# Reading the swaps in a minibinder against an acetyltransferase

The target was a GCN5-related N-acetyltransferase from Candidatus Gottesmanbacteria.

Target sequence: MEIRKAELSDIPELTTLGEKLIRYHEKLDRDYYQIKQEFHRYYETFLKEQLVNQHVYFLIAEENNRIIGFNISYLKPLFSWFVISTVGHISFIYVDDNFRGKKVGKKLIEQTVSWFREKGVKYIETFVDENNFPGKNAWKSYGFKEFKKYLRFDF

Starting minibinder: MIEEILEKIKEDVKKLAKEKYGGEISVKRLVEYIKEKYKILDVASNEYSAFPLSLEIKDEKGRVFVLGVYLQDGIVKDLWAVEEN

This is the structural model for those sequences.
Amino acid sequence: MEIRKAELSDIPELTTLGEKLIRYHEKLDRDYYQIKQEFHRYYETFLKEQLVNQHVYFLIAEENNRIIGFNISYLKPLFSWFVISTVGHISFIYVDDNFRGKKVGKKLIEQTVSWFREKGVKYIETFVDENNFPGKNAWKSYGFKEFKKYLRFDF
Amino acid sequence: MIEEILEKIKEDVKKLAKEKYGGEISVKRLVEYIKEKYKILDVASNEYSAFPLSLEIKDEKGRVFVLGVYLQDGIVKDLWAVEEN
């Protein structure tokens, strides 16, 4: 397994994997995570933005010329009146189901944490859905702790 | 080419910031500039990307592209651009 930065040629495969990631979240909340028929166009454009954004760290894990995982992370600004006005944020992490238990996610996170350390951030943040128990357990195993709650009102 | 469009936007924004706003430009003033020169087709922001703003815009020749905006405390800190398919 090798970890490297994502490239433009990876985008078609990454779009397919991104759809799988979102389809996983449909199981957690079907209506909230419904995607449009145009999903591939939107997501490809989003991925292209991540490739040219210097505040983004975009990694893939590769095995046998296939992408088995990816991570998209960025430098997140906070309000400038705080002493700590920039933190890290991990937006997406995907690991192929057939490679779960082989530390793919852990290796992606370790390299991402190293990049954030080089950038001098003090905190790294992420979101995980309340009922995504495998995701919650994975984040805890990476050393993350809950520090805020994100609340939603449903009509 | 998208590089030429991005460079022109960066030049215009830098000039506006120097001449009117003390060297930096707010997101509000960036949007005003964009509206004068381009048609805004869509606006997106979300917690999953380099926060906070992407503008889908069309130039006078009908070319469609996305202008990404890196903000801190409402101030424009960086811009990038990609073509739409």

Every structure and outcome here came from computational prediction, not from experiment.

## 1. E60K

Binder E60 sat in a loop with no stable target contact. Reversing its charge was predicted to be neutral, so the starting design remained the running best. The lysine found no partner either, which probably explains the indifference.

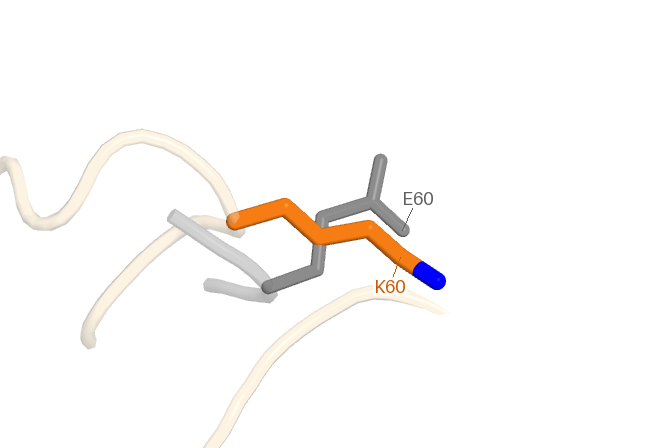
E60K, with the old side chain gray and the new one orange; target residues, blue elsewhere, are too distant to appear. Only one of the repeated predictions is pictured each time, with dashes for its possible hydrogen bonds; a bond that most other predictions lack is treated as absent in the text.

## 2. E47N

Binder loop residue E47 lay against target F127 and hydrogen-bonded to target Y150. The calculation rated asparagine about the same, and it was not kept. N47 only grazed target Y74, and binder E56 lost its salt bridge to target R41, suggesting that the lost contacts were dispensable.

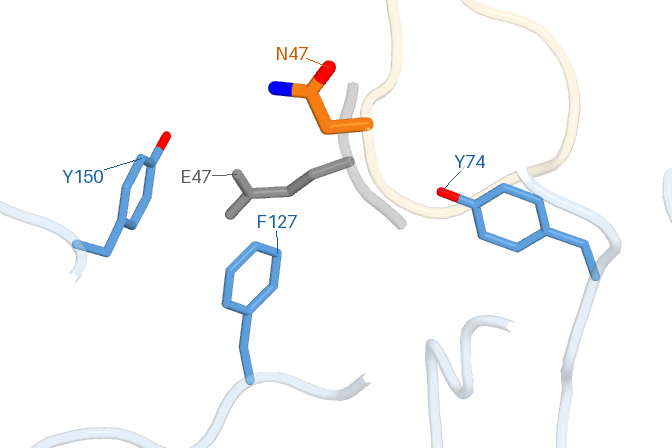
E47N with target Y74, F127 and Y150.

## 3. S49E and D78H

The backbone of binder loop residue S49 hydrogen-bonded to target Y74, while D78, on binder strand 4, bonded to target Q54 and H55. The pair was predicted to be deleterious. No reliable binding arrangement emerged, so contacts could not show which swap was responsible.

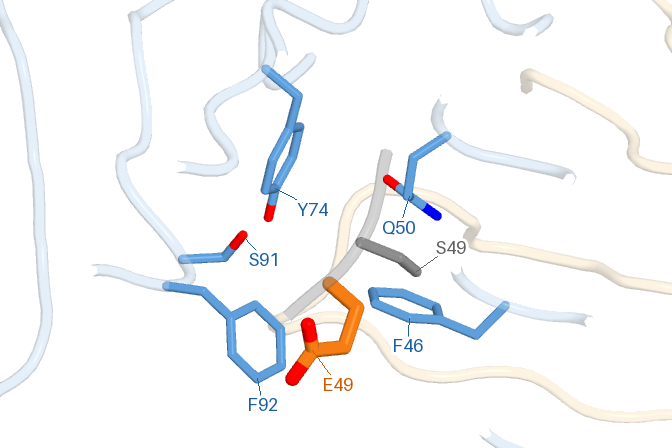
Binder swap S49E near target F46, Y74 and S91.

## 4. D12N, A50P and E84L

On the binder, D12 in helix 1 had no steady partner, loop residue A50 rested on target Y74, and loop residue E84 formed a salt bridge with target R41. The calculation disfavored this variant and could not place it confidently. Proline may have distorted the loop, but its effect was not isolated.

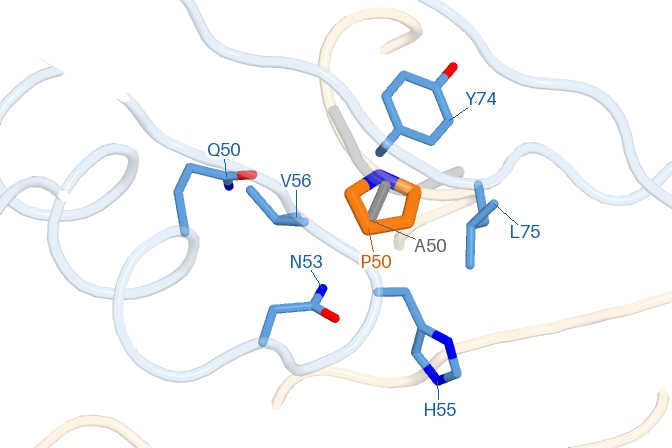
A50P near target N53, H55 and Y74.

## 5. F51M, Y70T and V82K

Binder loop residue F51 made no lasting contact. Y70, on binder strand 3, packed against target H55 and P77 and bonded to the target L75 backbone. V82, on binder strand 4, sat against target K48, E49 and V52.

Together the swaps were predicted to be strongly deleterious, and the modelled complex was uncertain. Threonine lacks tyrosine's reach, and lysine might be repelled by target K48, though neither explanation was tested separately.

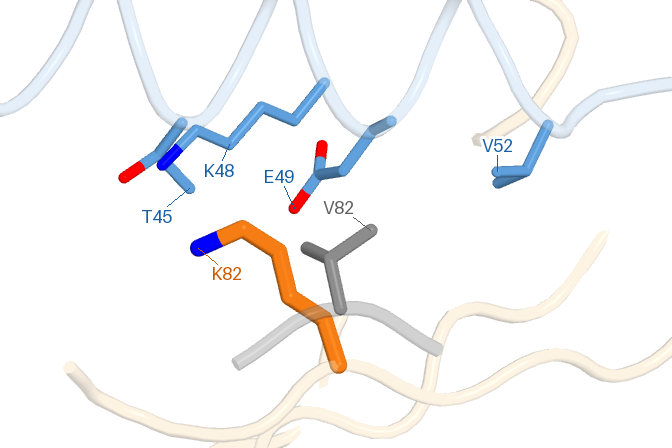
V82K with target T45, K48, E49 and V52.

## 6. F51S, E60K and E84L

Of these binder loop residues, only E84 had a steady partner, target R41. The combination was predicted to be beneficial and became the running best.

Binder S51 brushed target E49 and N53, K60 stayed unengaged, and L84 traded the salt bridge for packing against target T45. Since E60K alone had been neutral, the other swaps were the likelier contributors.

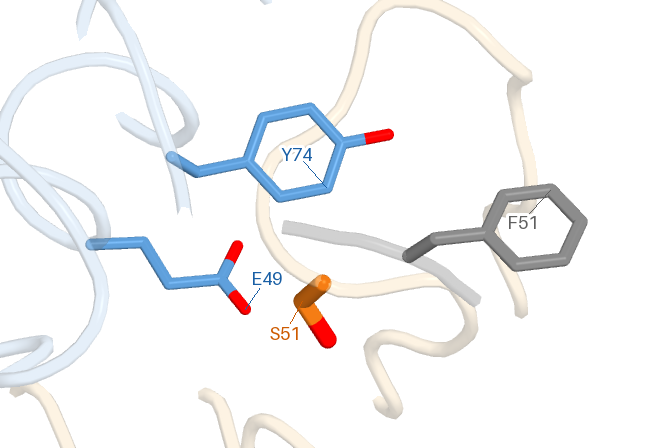
F51S beside target E49 and Y74.

## 7. E47K, Y48E and D78H

Binder E47 contacted target Y74, F127 and Y150. Its loop neighbor Y48 packed against target F92 and bonded through its backbone to target S91, while binder D78 held target Q54 and H55.

The calculation strongly disfavored the variant, leaving no trustworthy geometry. Losing the aromatic ring or the aspartate's hydrogen bonds could have mattered. D78H had also appeared in variant 3, but never alone.

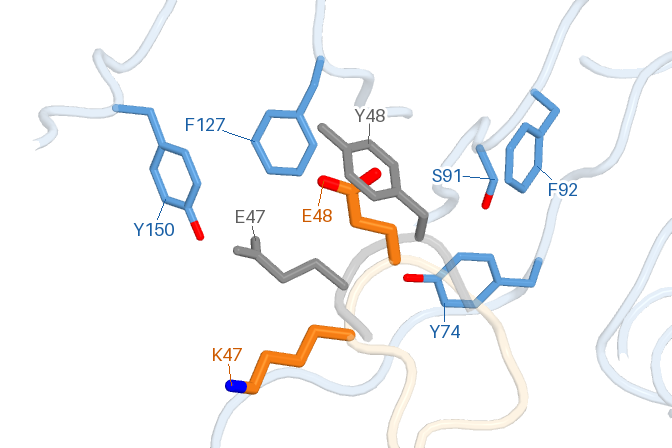
Y48E and E47K with target Y74, S91, F92, F127 and Y150.

## 8. S51E

Binder S51 lightly touched target E49 and N53. Glutamate here was predicted to be deleterious. It made no stable contact, plausibly because its negative charge was unwelcome beside target E49.

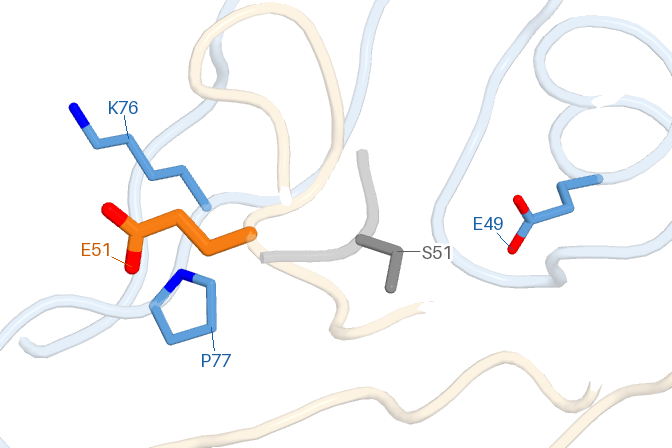
S51E near target E49, K76 and P77.

## 9. A44I and V69A

Neither A44, on binder strand 1, nor V69, on strand 3, consistently touched the target. The calculation favored the pair, and both were carried forward.

Binder I44 reached target Y42, and binder D42 gained a salt bridge to target R41, while A69 made no contact. Binder E47, Y48 and Q72 lost contacts with target Y74, F92 and S85, respectively. A larger hydrophobic group against the Y42 ring may have compensated, although V69A could have helped indirectly.

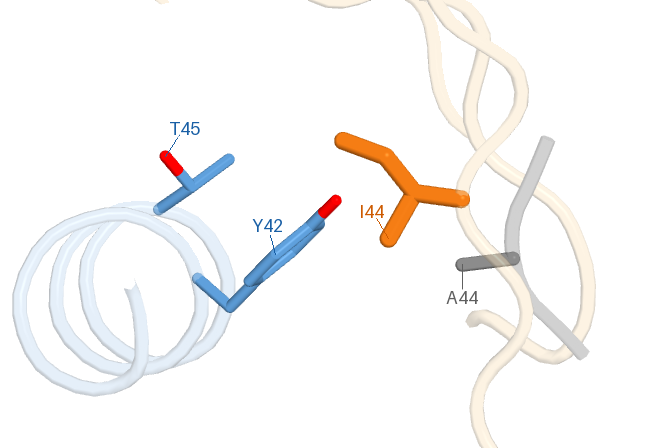
A44I with target Y42 and T45.

## 10. D73E

Binder loop residue D73 leaned on target F79 and hydrogen-bonded to both the backbone and side chain of target S80. Lengthening it was predicted to be deleterious. E73 kept the packing but lost the bonds, suggesting that the extra methylene carried the carboxylate out of position.

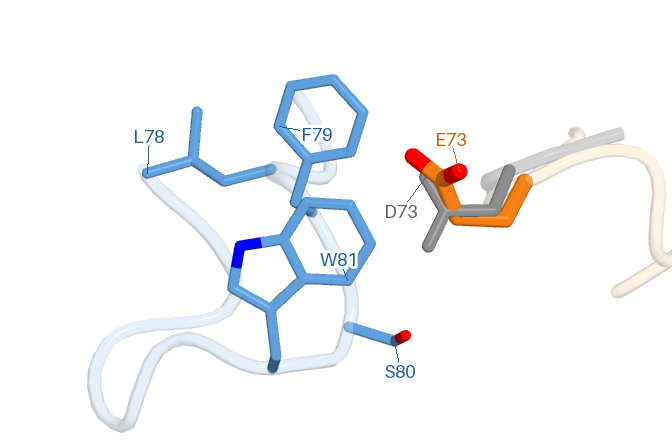
D73E with target L78, F79, S80 and W81.

## 11. A50F

The methyl group of binder A50 rested against target Y74. Phenylalanine was strongly disfavored by the calculation.

The ring touched target N53, H55, V56 and Y74, and binder E47 bonded to target Y150. However, binder I44, S49 and D78 lost their packing against target Y42, F46 and H55, respectively. The added bulk probably wedged the surrounding surfaces apart.

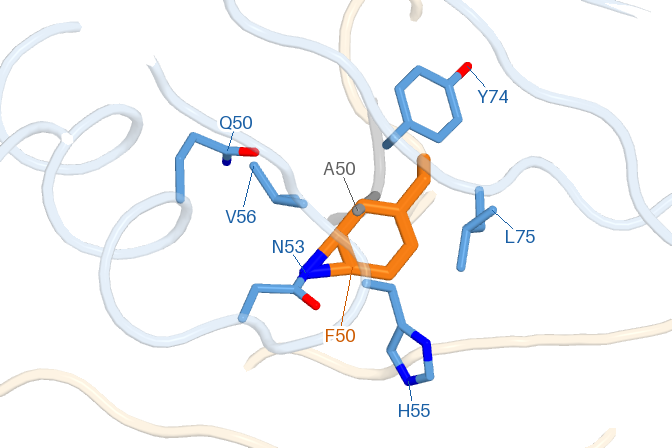
A50F among target N53, H55, V56 and Y74.

## 12. I44W, G68R and W80Y

Binder I44 packed against target Y42, and G68, on binder strand 3, skimmed target E49. W80, on binder strand 4, covered target E49, V52 and N53 and hydrogen-bonded to that glutamate. This set was predicted to be strongly deleterious.

The new contacts looked reasonable: W44 retained target Y42, R68 formed a salt bridge with target E49, and Y80 bonded to target N53 and the Q54 backbone. Yet binder D42, N46 and S54 lost their links to target R41, F46 and E49. Crowding at binder position 44 or 68 may have shifted the interface.

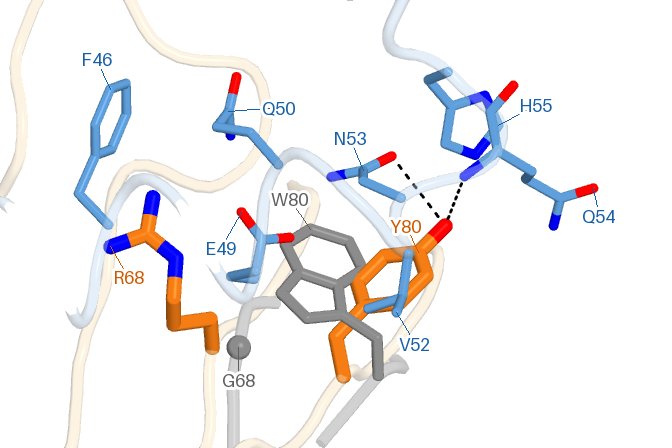
W80Y and G68R near target E49, V52, N53 and Q54.

## 13. W80V

Binder W80, still bonded to target E49 and lying across V52 and N53, was now swapped alone. Valine was predicted to be beneficial and entered the running best.

V80 packed against target E49 and N53, and binder S51 gained a hydrogen bond to target N53. The tryptophan's bond disappeared, as did contacts from binder S54 and V66 to target E49. A compact, strand-friendly residue may have seated better, though the contacts alone did not explain the gain.

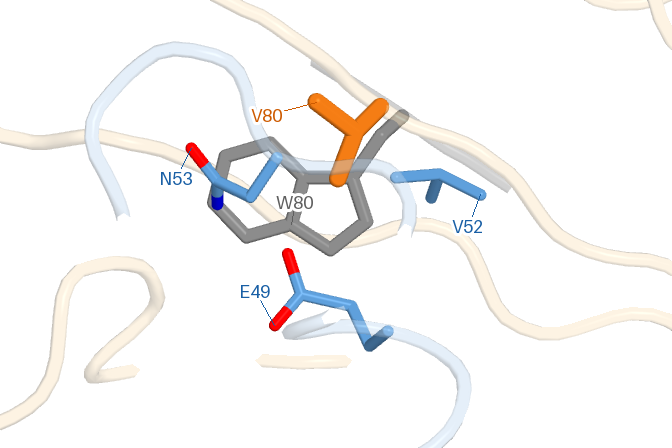
W80V with target E49, V52 and N53.

## 14. N46V and S49V

Binder loop residues N46 and S49 both lay against target F46, and the S49 backbone bonded to target Y74. The calculation disfavored the double swap.

V49 preserved serine's contacts and binder I44 picked up target T45, but V46 scarcely reached target F46. Beta-branched side chains may have suited this loop's shape poorly.

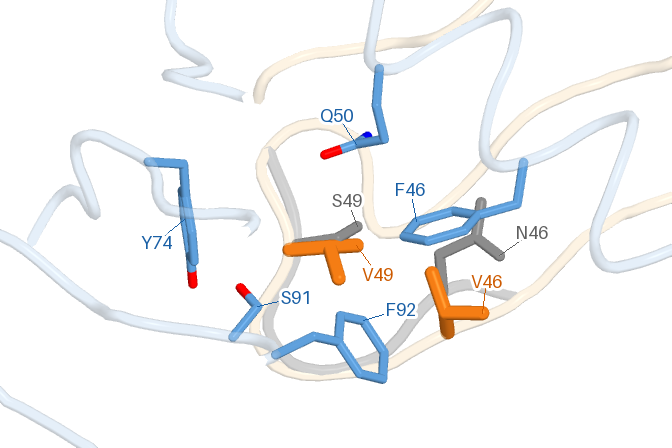
S49V and N46V near target F46, Q50 and Y74.

## 15. L30F, E56I and V66A

In the binder, L30 on helix 2 had no stable target contact, E56 on strand 2 formed a salt bridge with target R41, and V66 on strand 3 touched target T45. Favored by the calculation, this variant became the running best.

F30 remained unengaged, I56 grazed target T45, and A66 packed against target E49. Binder S54 regained its bond to target E49, binder S51 switched from target N53 to Q50, and binder L84 left target T45. Trimming this face may have let the target helix settle closer, but no single swap could be credited.

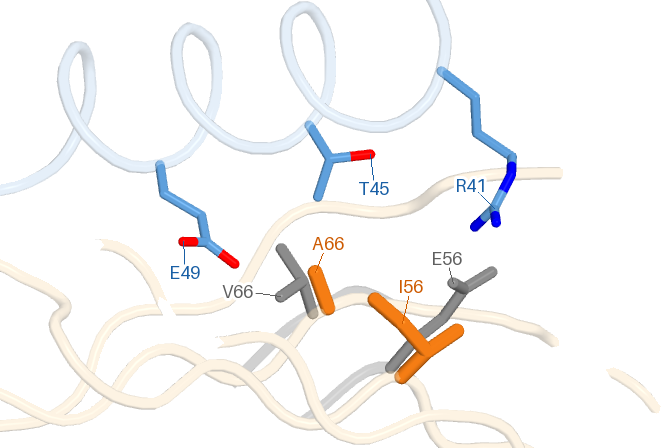
V66A and E56I with target R41, T45 and E49.

## 16. I44V, Y48R and V82R

Binder I44 touched target Y42, binder Y48 packed against target H89 and F127, and binder V82 met target K48, E49 and V52. The swaps were predicted to be highly deleterious.

V44 kept its partner. R48 retained target F127 and the backbone bond to target S91 but lost H89, while R82 lost target E49 and reached target L8. Binder S51 exchanged its bonds to target E49 and Q50 for one to N53. Long, charged arginines probably fitted these packing sites badly, though their effects were not isolated.

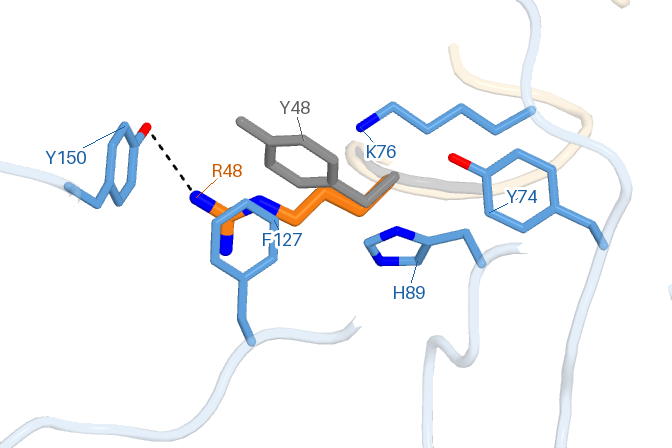
Y48R near target Y74, K76, H89 and F127.

## 17. A66L and L67A

On binder strand 3, A66 sat against target E49, which L67 only brushed. The pair was disfavored by the calculation.

L66 still touched target E49, but binder S54 and V82 lost that partner, and binder S51 moved from target Q50 to N53. New packing by binder Y70 and Q72 did not compensate. Leucine may have crowded the target helix, or L67A may have loosened the binder's fold.

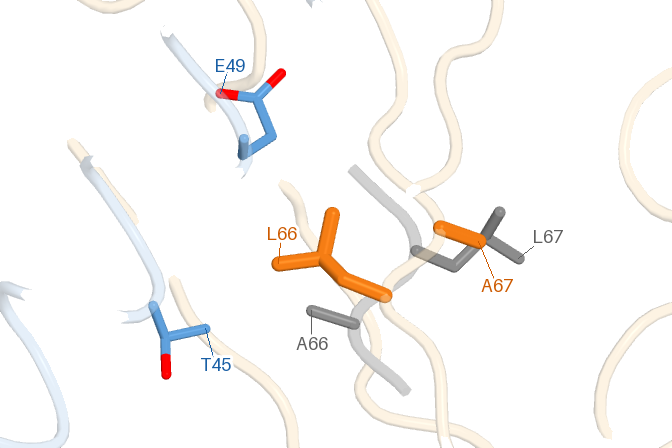
A66L and L67A with target T45 and E49.

## The best design and what the target wanted

Variant 15 was the overall best, predicted to be far better than the start, with a confidently modelled interface. It carried L30F, A44I, F51S, E56I, E60K, V66A, V69A, W80V and E84L.

Final sequence: MIEEILEKIKEDVKKLAKEKYGGEISVKRFVEYIKEKYKILDVISNEYSASPLSLIIKDKKGRVFALGAYLQDGIVKDLVAVELN

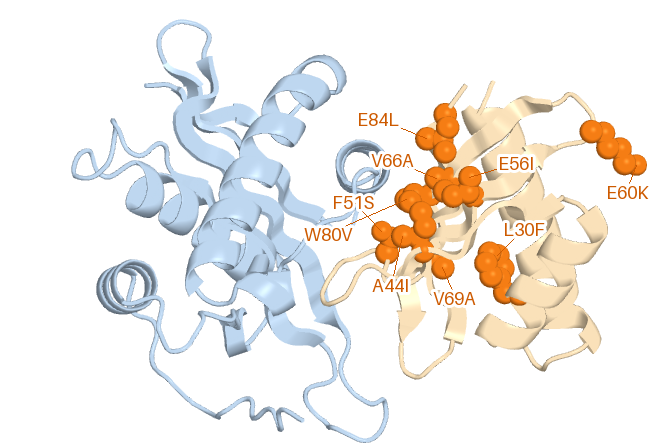
The final complex, with the target pale blue, the binder pale orange and changed side chains as orange spheres.

Against the target helix spanning R41 to V52, the predictions favored modest hydrophobic side chains: binder I44 on target Y42, and binder A66, V80 and V82 around target E49. Polar binder residues completed that face, with D42 paired to target R41 and S51 and S54 bonded to target E49.

In the binder's 46–50 loop, favored designs kept N46 and S49 against target F46, aromatic Y48 against target H89 and F127, and small A50 against target Y74. Elsewhere they retained binder Y70 on target H55 and P77, and short acidic side chains at binder 73 and 78, beside target F79 and Q54/H55, respectively.

Single swaps gave the clearest predicted warnings: avoid large aromatics at binder 50 and 80, and glutamate at 51 or 73. Combined swaps argued more tentatively against charge at 48 or 82, bulk at 66 or 68, and shortening Y70. Overall, the predictions favored side chains that fitted the available room over larger ones that added local contacts.